# Tuning a nanobody against a Halohasta disulfide reductase

How does a binder grip a surface made mostly of charges and small side chains? The site in question, on a TlpA family protein disulfide reductase from Halohasta, offers little exposed hydrocarbon, and its acids, arginines and backbone groups are already well served by water. A binder has to compensate for the water it displaces. All structures and binding effects described here are computed, and none has been measured.

The target sequence: MNRRRLLAGLAGVGVVGGGWAASSGWAADDGAIDDTPTAEFTVETIDAPGSSAGTLTVPGNRPMLVDFVSVGCEVCSDSMPALTEFQETRRESLRFVSLSTDPVGFSVEQSSLREWWADHDGAWPLGVDSQLSVANRLDVSSVPTAVVIDSEGQIRGRTSGRKSIEKLDSLVEPVL

The starting nanobody: EVQLVESGGGLVQAGGSLRLSCVASGITISNSIMAWYRQPPGNERDWVATINREKTYYADSVKGRFTVSRDNAKNTLYLQMNSLEPEDTATYYCWDNKADIWGQGTLVTVSS

The two are predicted to dock like this:
């Protein structure tokens, strides 16, 4: 039973984006073949453009893209134009949520996260994963990372690093 | 003290229009990220629209029907609601990001 990468890069990566620590294209698939679908779960959302404070079910009744970001991450900021355009194009067939890995309520104010979101034209659900429990659940060890989950809760794709429309199209193709 | 006061709610028939106002005091709204939210009876609060400087953002359910704007001279945020549907029935709240404060809300009831 070799399903956990143990998030070996998590301690060394923090909110430092980059493909060297962990990425879907770089990860050695060393026998972690457990395709067990992710059980349905909830994430906490905040008030922000496109987002109401509360809980959001993942994946719900449609395929979902779960995006992990941090306000201090330049690659995340640079990727937002592609994500915003992609979301506008795909919002009828694909649900979106972005989760901040920032320590919100400690060294990052929620209003600062909302400012970052608005300044980068975010307009879909935004949540907080400050304790990294959702990141751990989805085997995410760096930002930015996007994970695509189908309507049955199975992870169908993952990509880390700078996003482009082409990369996002390839990521979501299995669930469209 | 920062305060937001909404007004303009009421009863309207489906297909009708209303304009909501949110008067701000204690802050200058020209530099604020501000939003409208709504809470349908018995349901959770939903995002409706946001204004950030000159950019505006809308929930899919209201895009094309609602317009958020502000009048800096009157320190007032507006929500113009057209082609109202019964599903738009809710208490509408004005919200300011920087101060993280809400108004007390204004009730909109859309009858079929």
């Amino acid at each position: 039973m070799n399903r956990r990468r143990l998030l070996a890069g998590l301690a060394g990566v923090g909110v430092v984006g980059g493909g060297w620590a962990a990425s879907s294209g770089w990860a050695a698939d060393d026998g972690a073949i457990d395709d067990t679908p992710t059980a349905e779960f909830t994430v906490e959302t905040i008030d922000a453009p496109g987002s109401s404070a509360g809980t959001l079910t993942v994946p719900g009744n449609r395929p979902m893209l779960v995006d992990f970001v941090s306000v201090g991450c330049e690659v995340c900021s640079d990727s937002m134009p592609a994500l915003t355009e992609f979301q506008e194009t795909r919002r009828e067939s694909l649900r979106f949520v972005s989760l901040s890995t920032d320590p919100v309520g400690f060294s990052v104010e929620q209003s600062s996260l909302r400012e970052w979101w608005a300044d980068h034209d975010g307009a879909w659900p935004l949540g907080v994963d400050s304790q990294l429990s959702v990141a751990n659940r989805l085997d995410v060890s760096s930002v930015p990372t996007a994970v695509v989950i189908d309507s049955e809760g199975q992870i169908r794709g993952r990509t880390s690093g700078r996003k482009s429309i082409e990369k996002l199209d390839s990521l979501v193709e299995p669930v469209l | 003290e920062v305060q937001l006061v909404e007004s303009g709610g009421g009863l309207v028939q489906a297909g009708g229009s209303l304009r909501l106002s949110c008067v701000a005091s204690g802050i200058t709204i020209s530099n604020s990220i501000m939003a409208w939210y709504r809470q349908p009876p018995g349901n959770e609060r939903d995002w409706v629209a946001t204004i950030n400087r000159e950019k505006t953002y809308y929930a899919d359910s209201v895009k094309g029907r609602f317009t958020v704007s502000r009048d800096n001279a009157k320190n007032t945020l507006y929500l113009q609601m057209n082609s109202l549907e019964p599903e738009d029935t809710a208490t509408y709240y004005c919200w300011d990001n920087k101060a993280d404060i809400w108004g007390q809300g204004t009730l909109v009831t859309v009858s079929s």

Residues are numbered sequentially along each chain, without an antibody numbering scheme. The site includes a target loop from Asp47 to Ser52, helical residues from Arg114 to Asp119, and Asp121 and Ala123 just beyond, along with Arg91 and Glu92. Each variant is compared with the parent sequence, meaning the best design so far, and every mutation is in the binder.

1. I33F, in CDR1, is predicted to weaken binding. The binder's Ile33 rests against Glu115 and Ala118 on the target helix, whereas the phenylalanine variant cannot be placed reliably. A rigid ring may be too bulky for this spot.

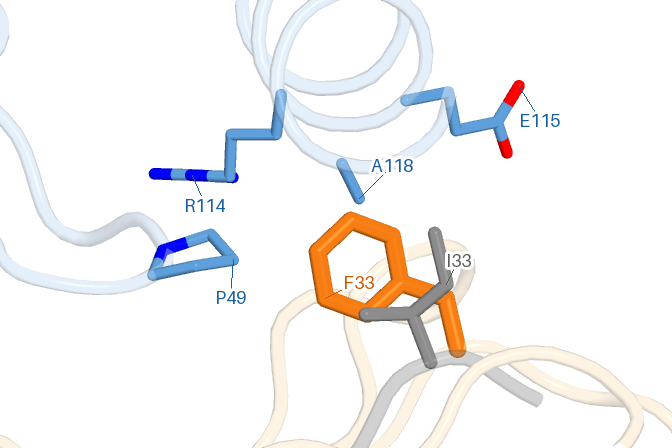
I33F beside target Pro49, Arg114, Glu115 and Ala118, with the old side chain in gray, the new one in orange and target residues in blue. In every panel, a dashed line is a polar contact in that particular model; the description keeps to bonds found in a majority of the models.

2. With W95R in CDR3, predicted affinity falls. The binder's Trp95 lies against target Arg114, and an aromatic face is a good partner for arginine. The mutation would put two positive charges together, which may explain why no convincing complex emerges.

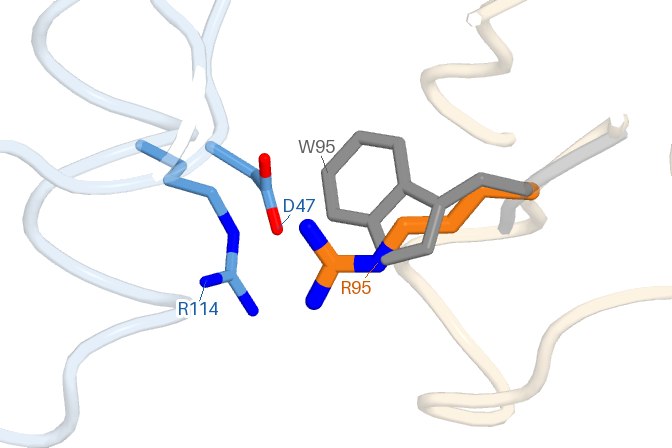
W95R, laid onto the parent's pose, with target Asp47 and Arg114.

3. R53L and K55T in CDR2, combined with K98R in CDR3, make the modelled interaction weaker. In the parent sequence, Arg53 and Lys55 form salt bridges with target Asp119 and Asp121, respectively, while Lys98 has no lasting contact. The variant's position is uncertain. Removing two positive charges beside an acidic patch is a plausible cause, though the three mutations are not tested separately.

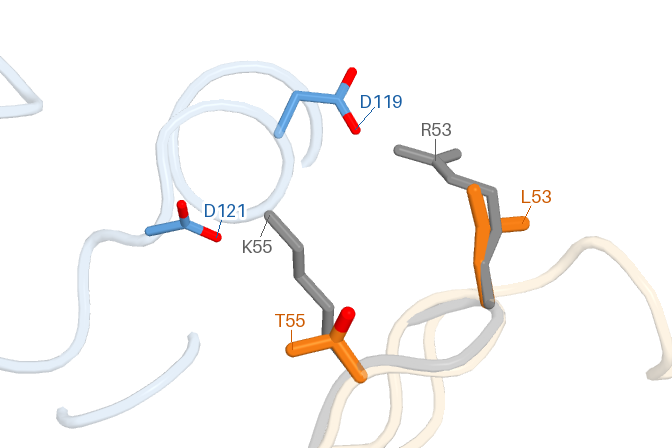
R53L and K55T, laid onto the parent's pose, with target Asp119 and Asp121.

4. The CDR3 variant D100F is less likely to bind, by the model. The binder's Asp100 forms a salt bridge with target Arg114, and the variant has no dependable bound structure. Although a ring can stack on arginine, this position seems better served by an opposite charge.

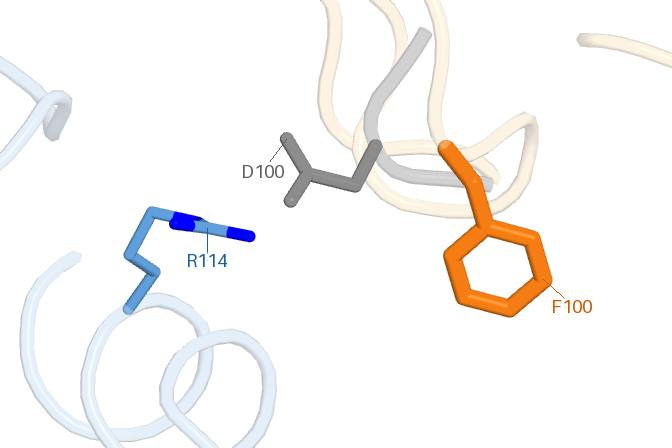
D100F, superimposed on the parent's pose, with target Arg114.

5. T50V and Y58T change CDR2 together, and predicted binding is stronger. The binder's Val50 sits against target Pro49 as threonine did, and position 58 makes no steady contact before or after. Elsewhere, framework Asp46 gains a hydrogen bond to target Ser52, while framework Trp47 bonds to the backbone of target Gly50 and touches Ser51. Replacing a hydroxyl with a methyl may suit the nonpolar proline ring, but either mutation could be responsible. Both enter the parent sequence.

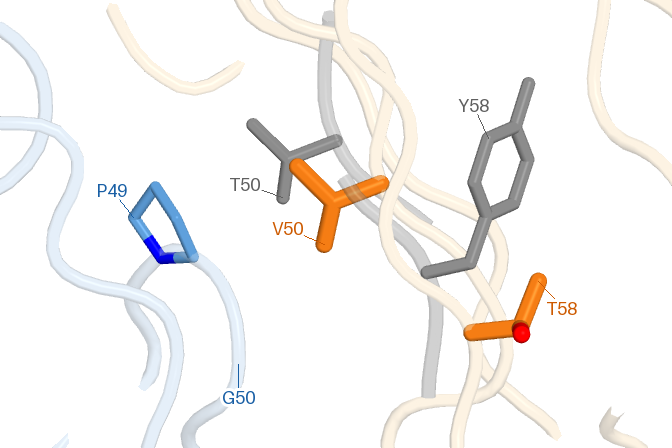
T50V and Y58T with target Pro49 and Gly50.

6. W95Y, in CDR3, makes predicted affinity fall sharply. The binder's Trp95 leans on target Arg114, but with tyrosine the complex cannot be modelled with confidence. Aromatic character alone appears insufficient. Taken with the arginine variant, this suggests that the broad double ring of tryptophan matters.

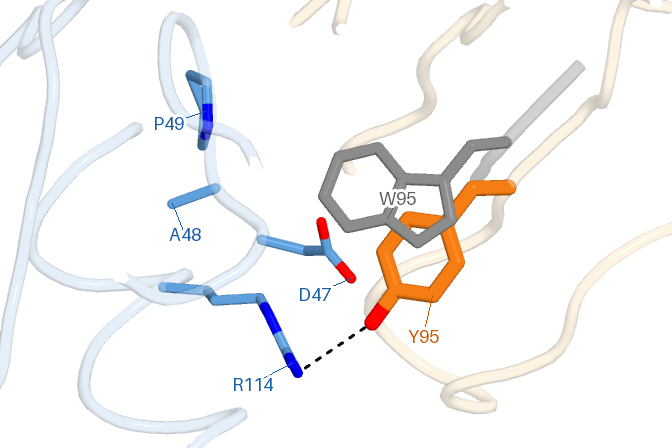
W95Y with target Asp47, Ala48, Pro49 and Arg114.

7. Pairing I33R in CDR1 with Y57F in CDR2 gives much weaker predicted binding. In the parent sequence, Ile33 touches target Ala118 and Tyr57 touches target Ala123; the variant's contacts are uncertain. Arginine brings length and charge to a small nonpolar contact, while phenylalanine removes a hydroxyl that can bond to target Asp121, as it does in the starting design. Either change, or both, could be costly.

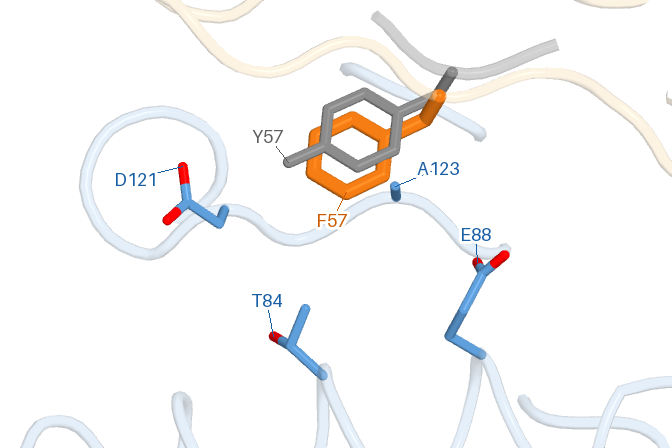
Y57F with target Thr84, Glu88, Asp121 and Ala123.

8. Y57E leaves the nanobody far less likely to bind, by the model. The CDR2 ring that covers target Ala123 is gone, and no reliable arrangement is found. Glutamate also brings a negative charge near target Asp121, so repulsion may compound the lost packing.

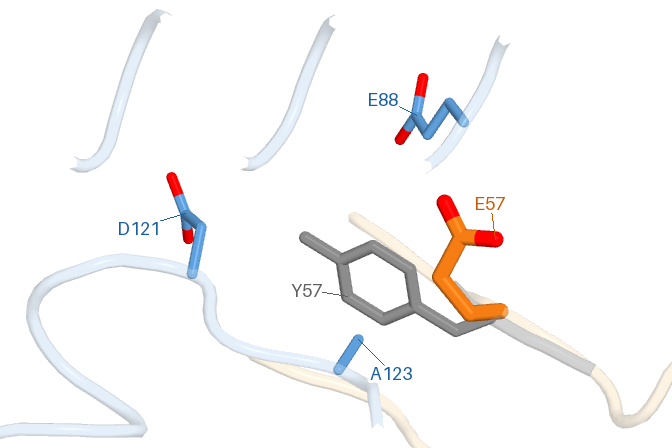
Y57E, laid onto the parent's pose, with target Glu88, Asp121 and Ala123.

9. With N52F in CDR2, predicted affinity rises. The binder's Asn52 makes a hydrogen bond to the backbone of target Ala118, and Phe52 trades it for packing across Ala118 and Asp119. Binder Ile33 gains contact with target Arg114 and Glu115, while binder Asn97 loses its backbone bond to Arg114 and gains a bond to the backbone of target Ser111. Broader coverage of the helix probably outweighs the losses. Phe52 is carried forward.

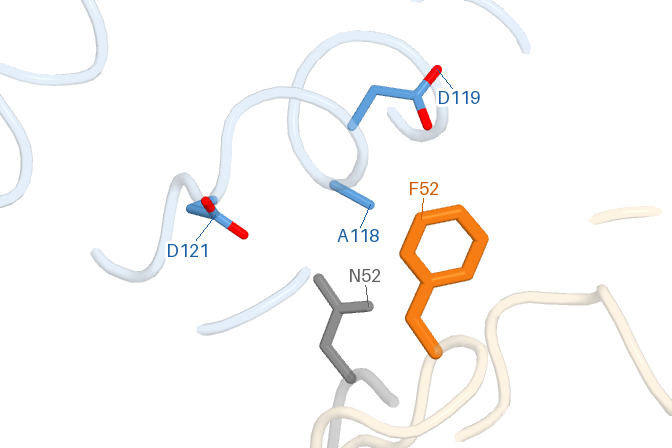
N52F with target Ala118, Asp119 and Asp121.

10. Y57S is predicted to weaken binding. In this parent sequence, Tyr57 of CDR2 both hydrogen-bonds to target Asp121 and rests on Ala123, whereas serine only grazes Ala123. Several framework contacts also shift. Serine keeps a hydroxyl, but seems too short to deliver it to the acid or to replace the ring's surface.

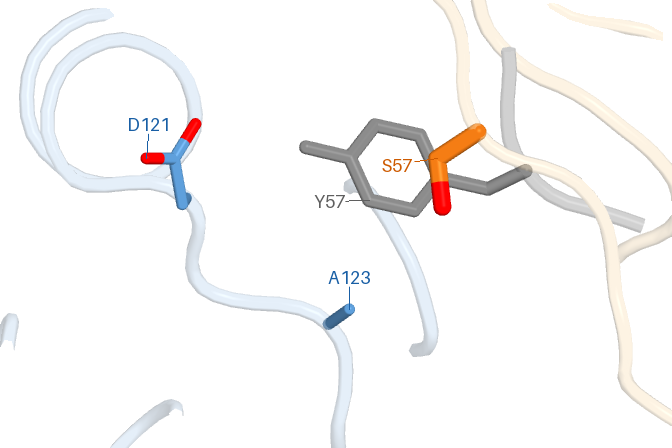
Y57S with target Asp121 and Ala123.

11. With F52I in CDR2, the modelled interaction gets much weaker. The binder's Phe52 spans target Ala118 and Asp119, but isoleucine reaches only Ala118. Binder Ile33 also loses target Arg114, and framework Tyr37 swaps a hydrogen bond to target Asp47 for one to the Ala48 backbone. Hydrophobicity alone looks inadequate, since isoleucine offers neither a ring's flat face nor asparagine's hydrogen bond.

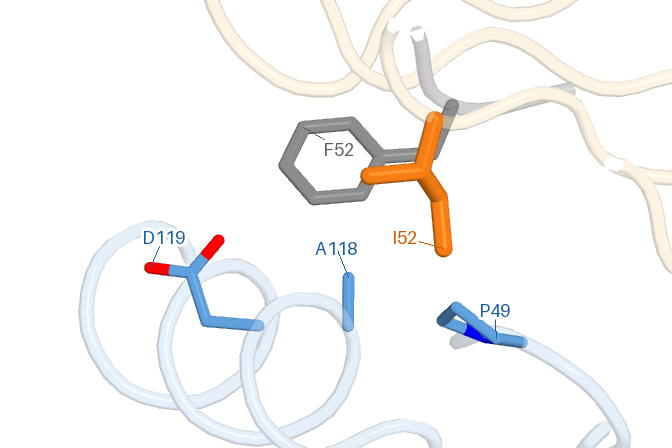
F52I with target Pro49, Ala118 and Asp119.

12. K55E reverses a charge in CDR2, and predicted affinity falls steeply. The binder's Lys55 pairs with target Asp121, and the glutamate variant has no trustworthy placement. The likely reason is that an attraction becomes a repulsion between two acids.

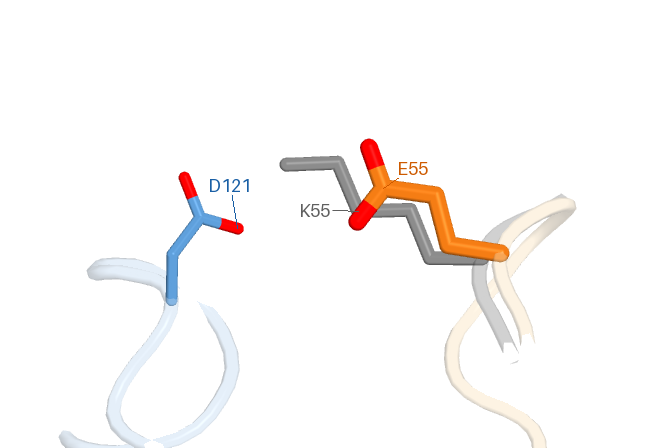
K55E, superimposed on the parent's pose, with target Asp121.

13. N97F, in CDR3, is predicted to weaken binding greatly. The binder's Asn97 touches target Ser111 and Arg114, with hydrogen bonds to Arg114 and the Ser111 backbone. Phenylalanine keeps only the packing against Arg114. Among other shifts, binder Ile33 loses target Arg114 and Glu115. This position appears to need a compact polar group whose bonds a ring cannot supply.

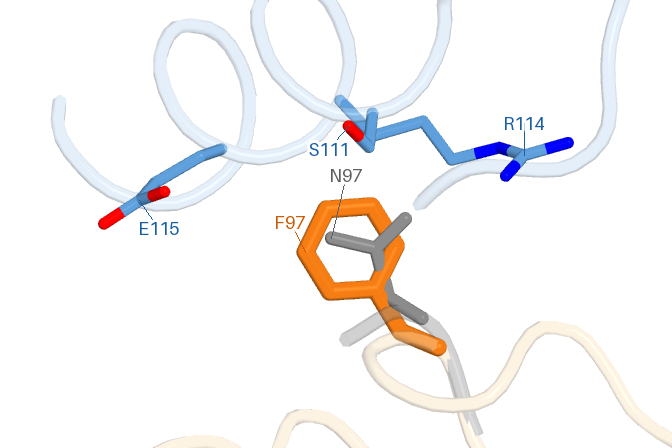
N97F with target Ser111, Arg114 and Glu115.

14. F52Y adds a hydroxyl in CDR2, and the modelled interaction gets stronger. The binder's Tyr52 preserves the ring's contacts with target Ala118 and Asp119 and adds a hydrogen bond to Asp119. Framework Tyr37 also gains a bond to the backbone of target Ala48. Tyrosine plausibly helps by giving a polar partner to the acid it partly covers. This variant becomes the parent sequence.

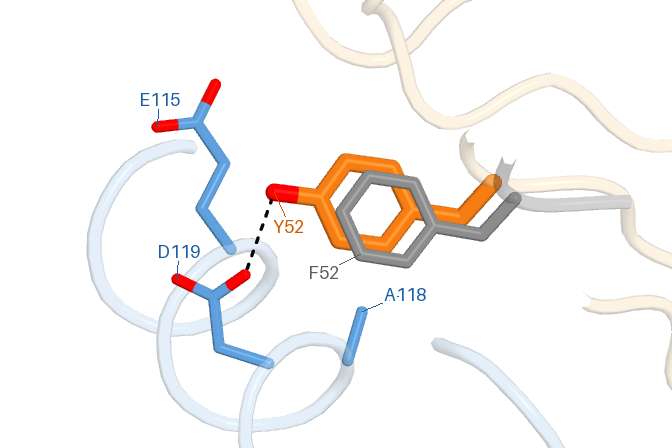
F52Y with target Glu115, Ala118 and Asp119.

15. A variant combining I33A in CDR1 with Y52N and A59S in CDR2 is more likely to bind, by the model. Where binder Ile33 meets target Arg114, Glu115 and Ala118, alanine just brushes Pro49 and Ala118. Binder Asn52 gives up the tyrosine's contacts and regains its bond to the Ala118 backbone, while position 59 still has no persistent partner. Elsewhere, binder Arg53 switches from target Asp119 to Asp121, binder Lys63 pairs with target Glu92, and binder Trp95 reaches target Ala48, though the binder's Tyr37 and Asn97 each lose a hydrogen bond. Smaller side chains may let the surfaces settle differently, but no single mutation can be credited. All three are kept.

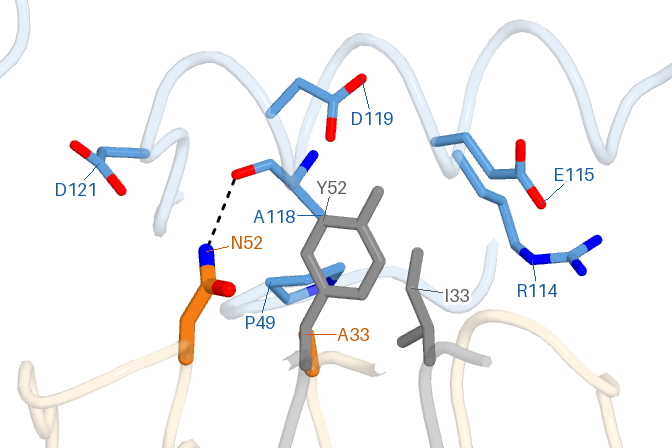
I33A and Y52N with target Pro49, Arg114, Glu115, Ala118, Asp119 and Asp121.

16. With Y57L in CDR2, predicted binding is weaker. Leucine touches target Ala123 just as tyrosine does, so the local contact does not explain the result. Farther away, framework Lys63 loses both its salt bridge with target Glu92 and its unfavorable proximity to target Arg91. The ring may help set how the neighboring framework sits.

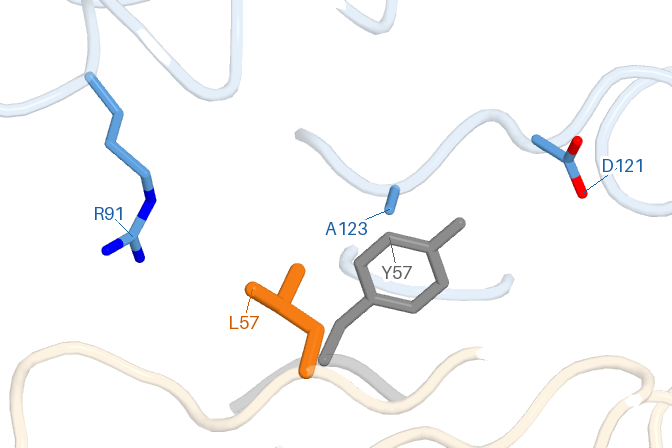
Y57L with target Arg91, Asp121 and Ala123.

The best design overall is variant 15, which differs from the start by I33A, T50V, Y58T and A59S, with position 52 back at asparagine. Its predicted binding is far stronger than the starting nanobody's, and its interface is modelled with confidence.

The final sequence: EVQLVESGGGLVQAGGSLRLSCVASGITISNSAMAWYRQPPGNERDWVAVINREKTYTSDSVKGRFTVSRDNAKNTLYLQMNSLEPEDTATYYCWDNKADIWGQGTLVTVSS

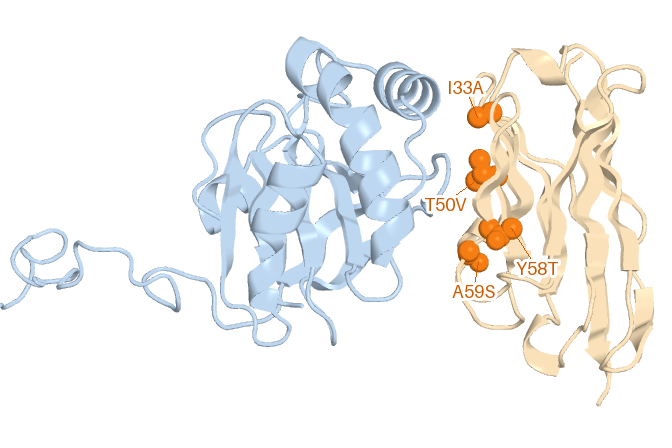
The whole final complex, with the target in pale blue, the binder in pale orange and side chains that differ from the start as orange spheres.

What does this target want from a binder? Around target Arg114, the predictions favor three complementary CDR3 side chains: a broad ring at Trp95, a hydrogen-bonding amide at Asn97 and a negative charge at Asp100. Facing target Asp119 and Asp121, they favor positive charge, supplied by binder Arg53 and Lys55, with the evidence clearest for Lys55. Over target Ala123, binder Tyr57 fares better than every replacement tried.

The target loop from Asp47 to Ser52 is held largely by the framework, through aromatic Tyr37, Trp47 and Trp102 and charged Arg45 and Asp46, with CDR2 Val50 against target Pro49. Framework Asp60 and Lys63 pair with target Arg91 and Glu92. These framework positions are never mutated, so their roles rest on modelled contacts alone.

Binder position 52 depends on its neighbors. With Ile33 present, the predictions favor a ring there, especially tyrosine, yet the best combination has asparagine alongside Ala33 and Ser59. They argue against isoleucine at 52, extra bulk at 33, acids at 55 or 57, a smaller ring or a positive charge at 95, and phenylalanine in place of the polar groups at 97 and 100.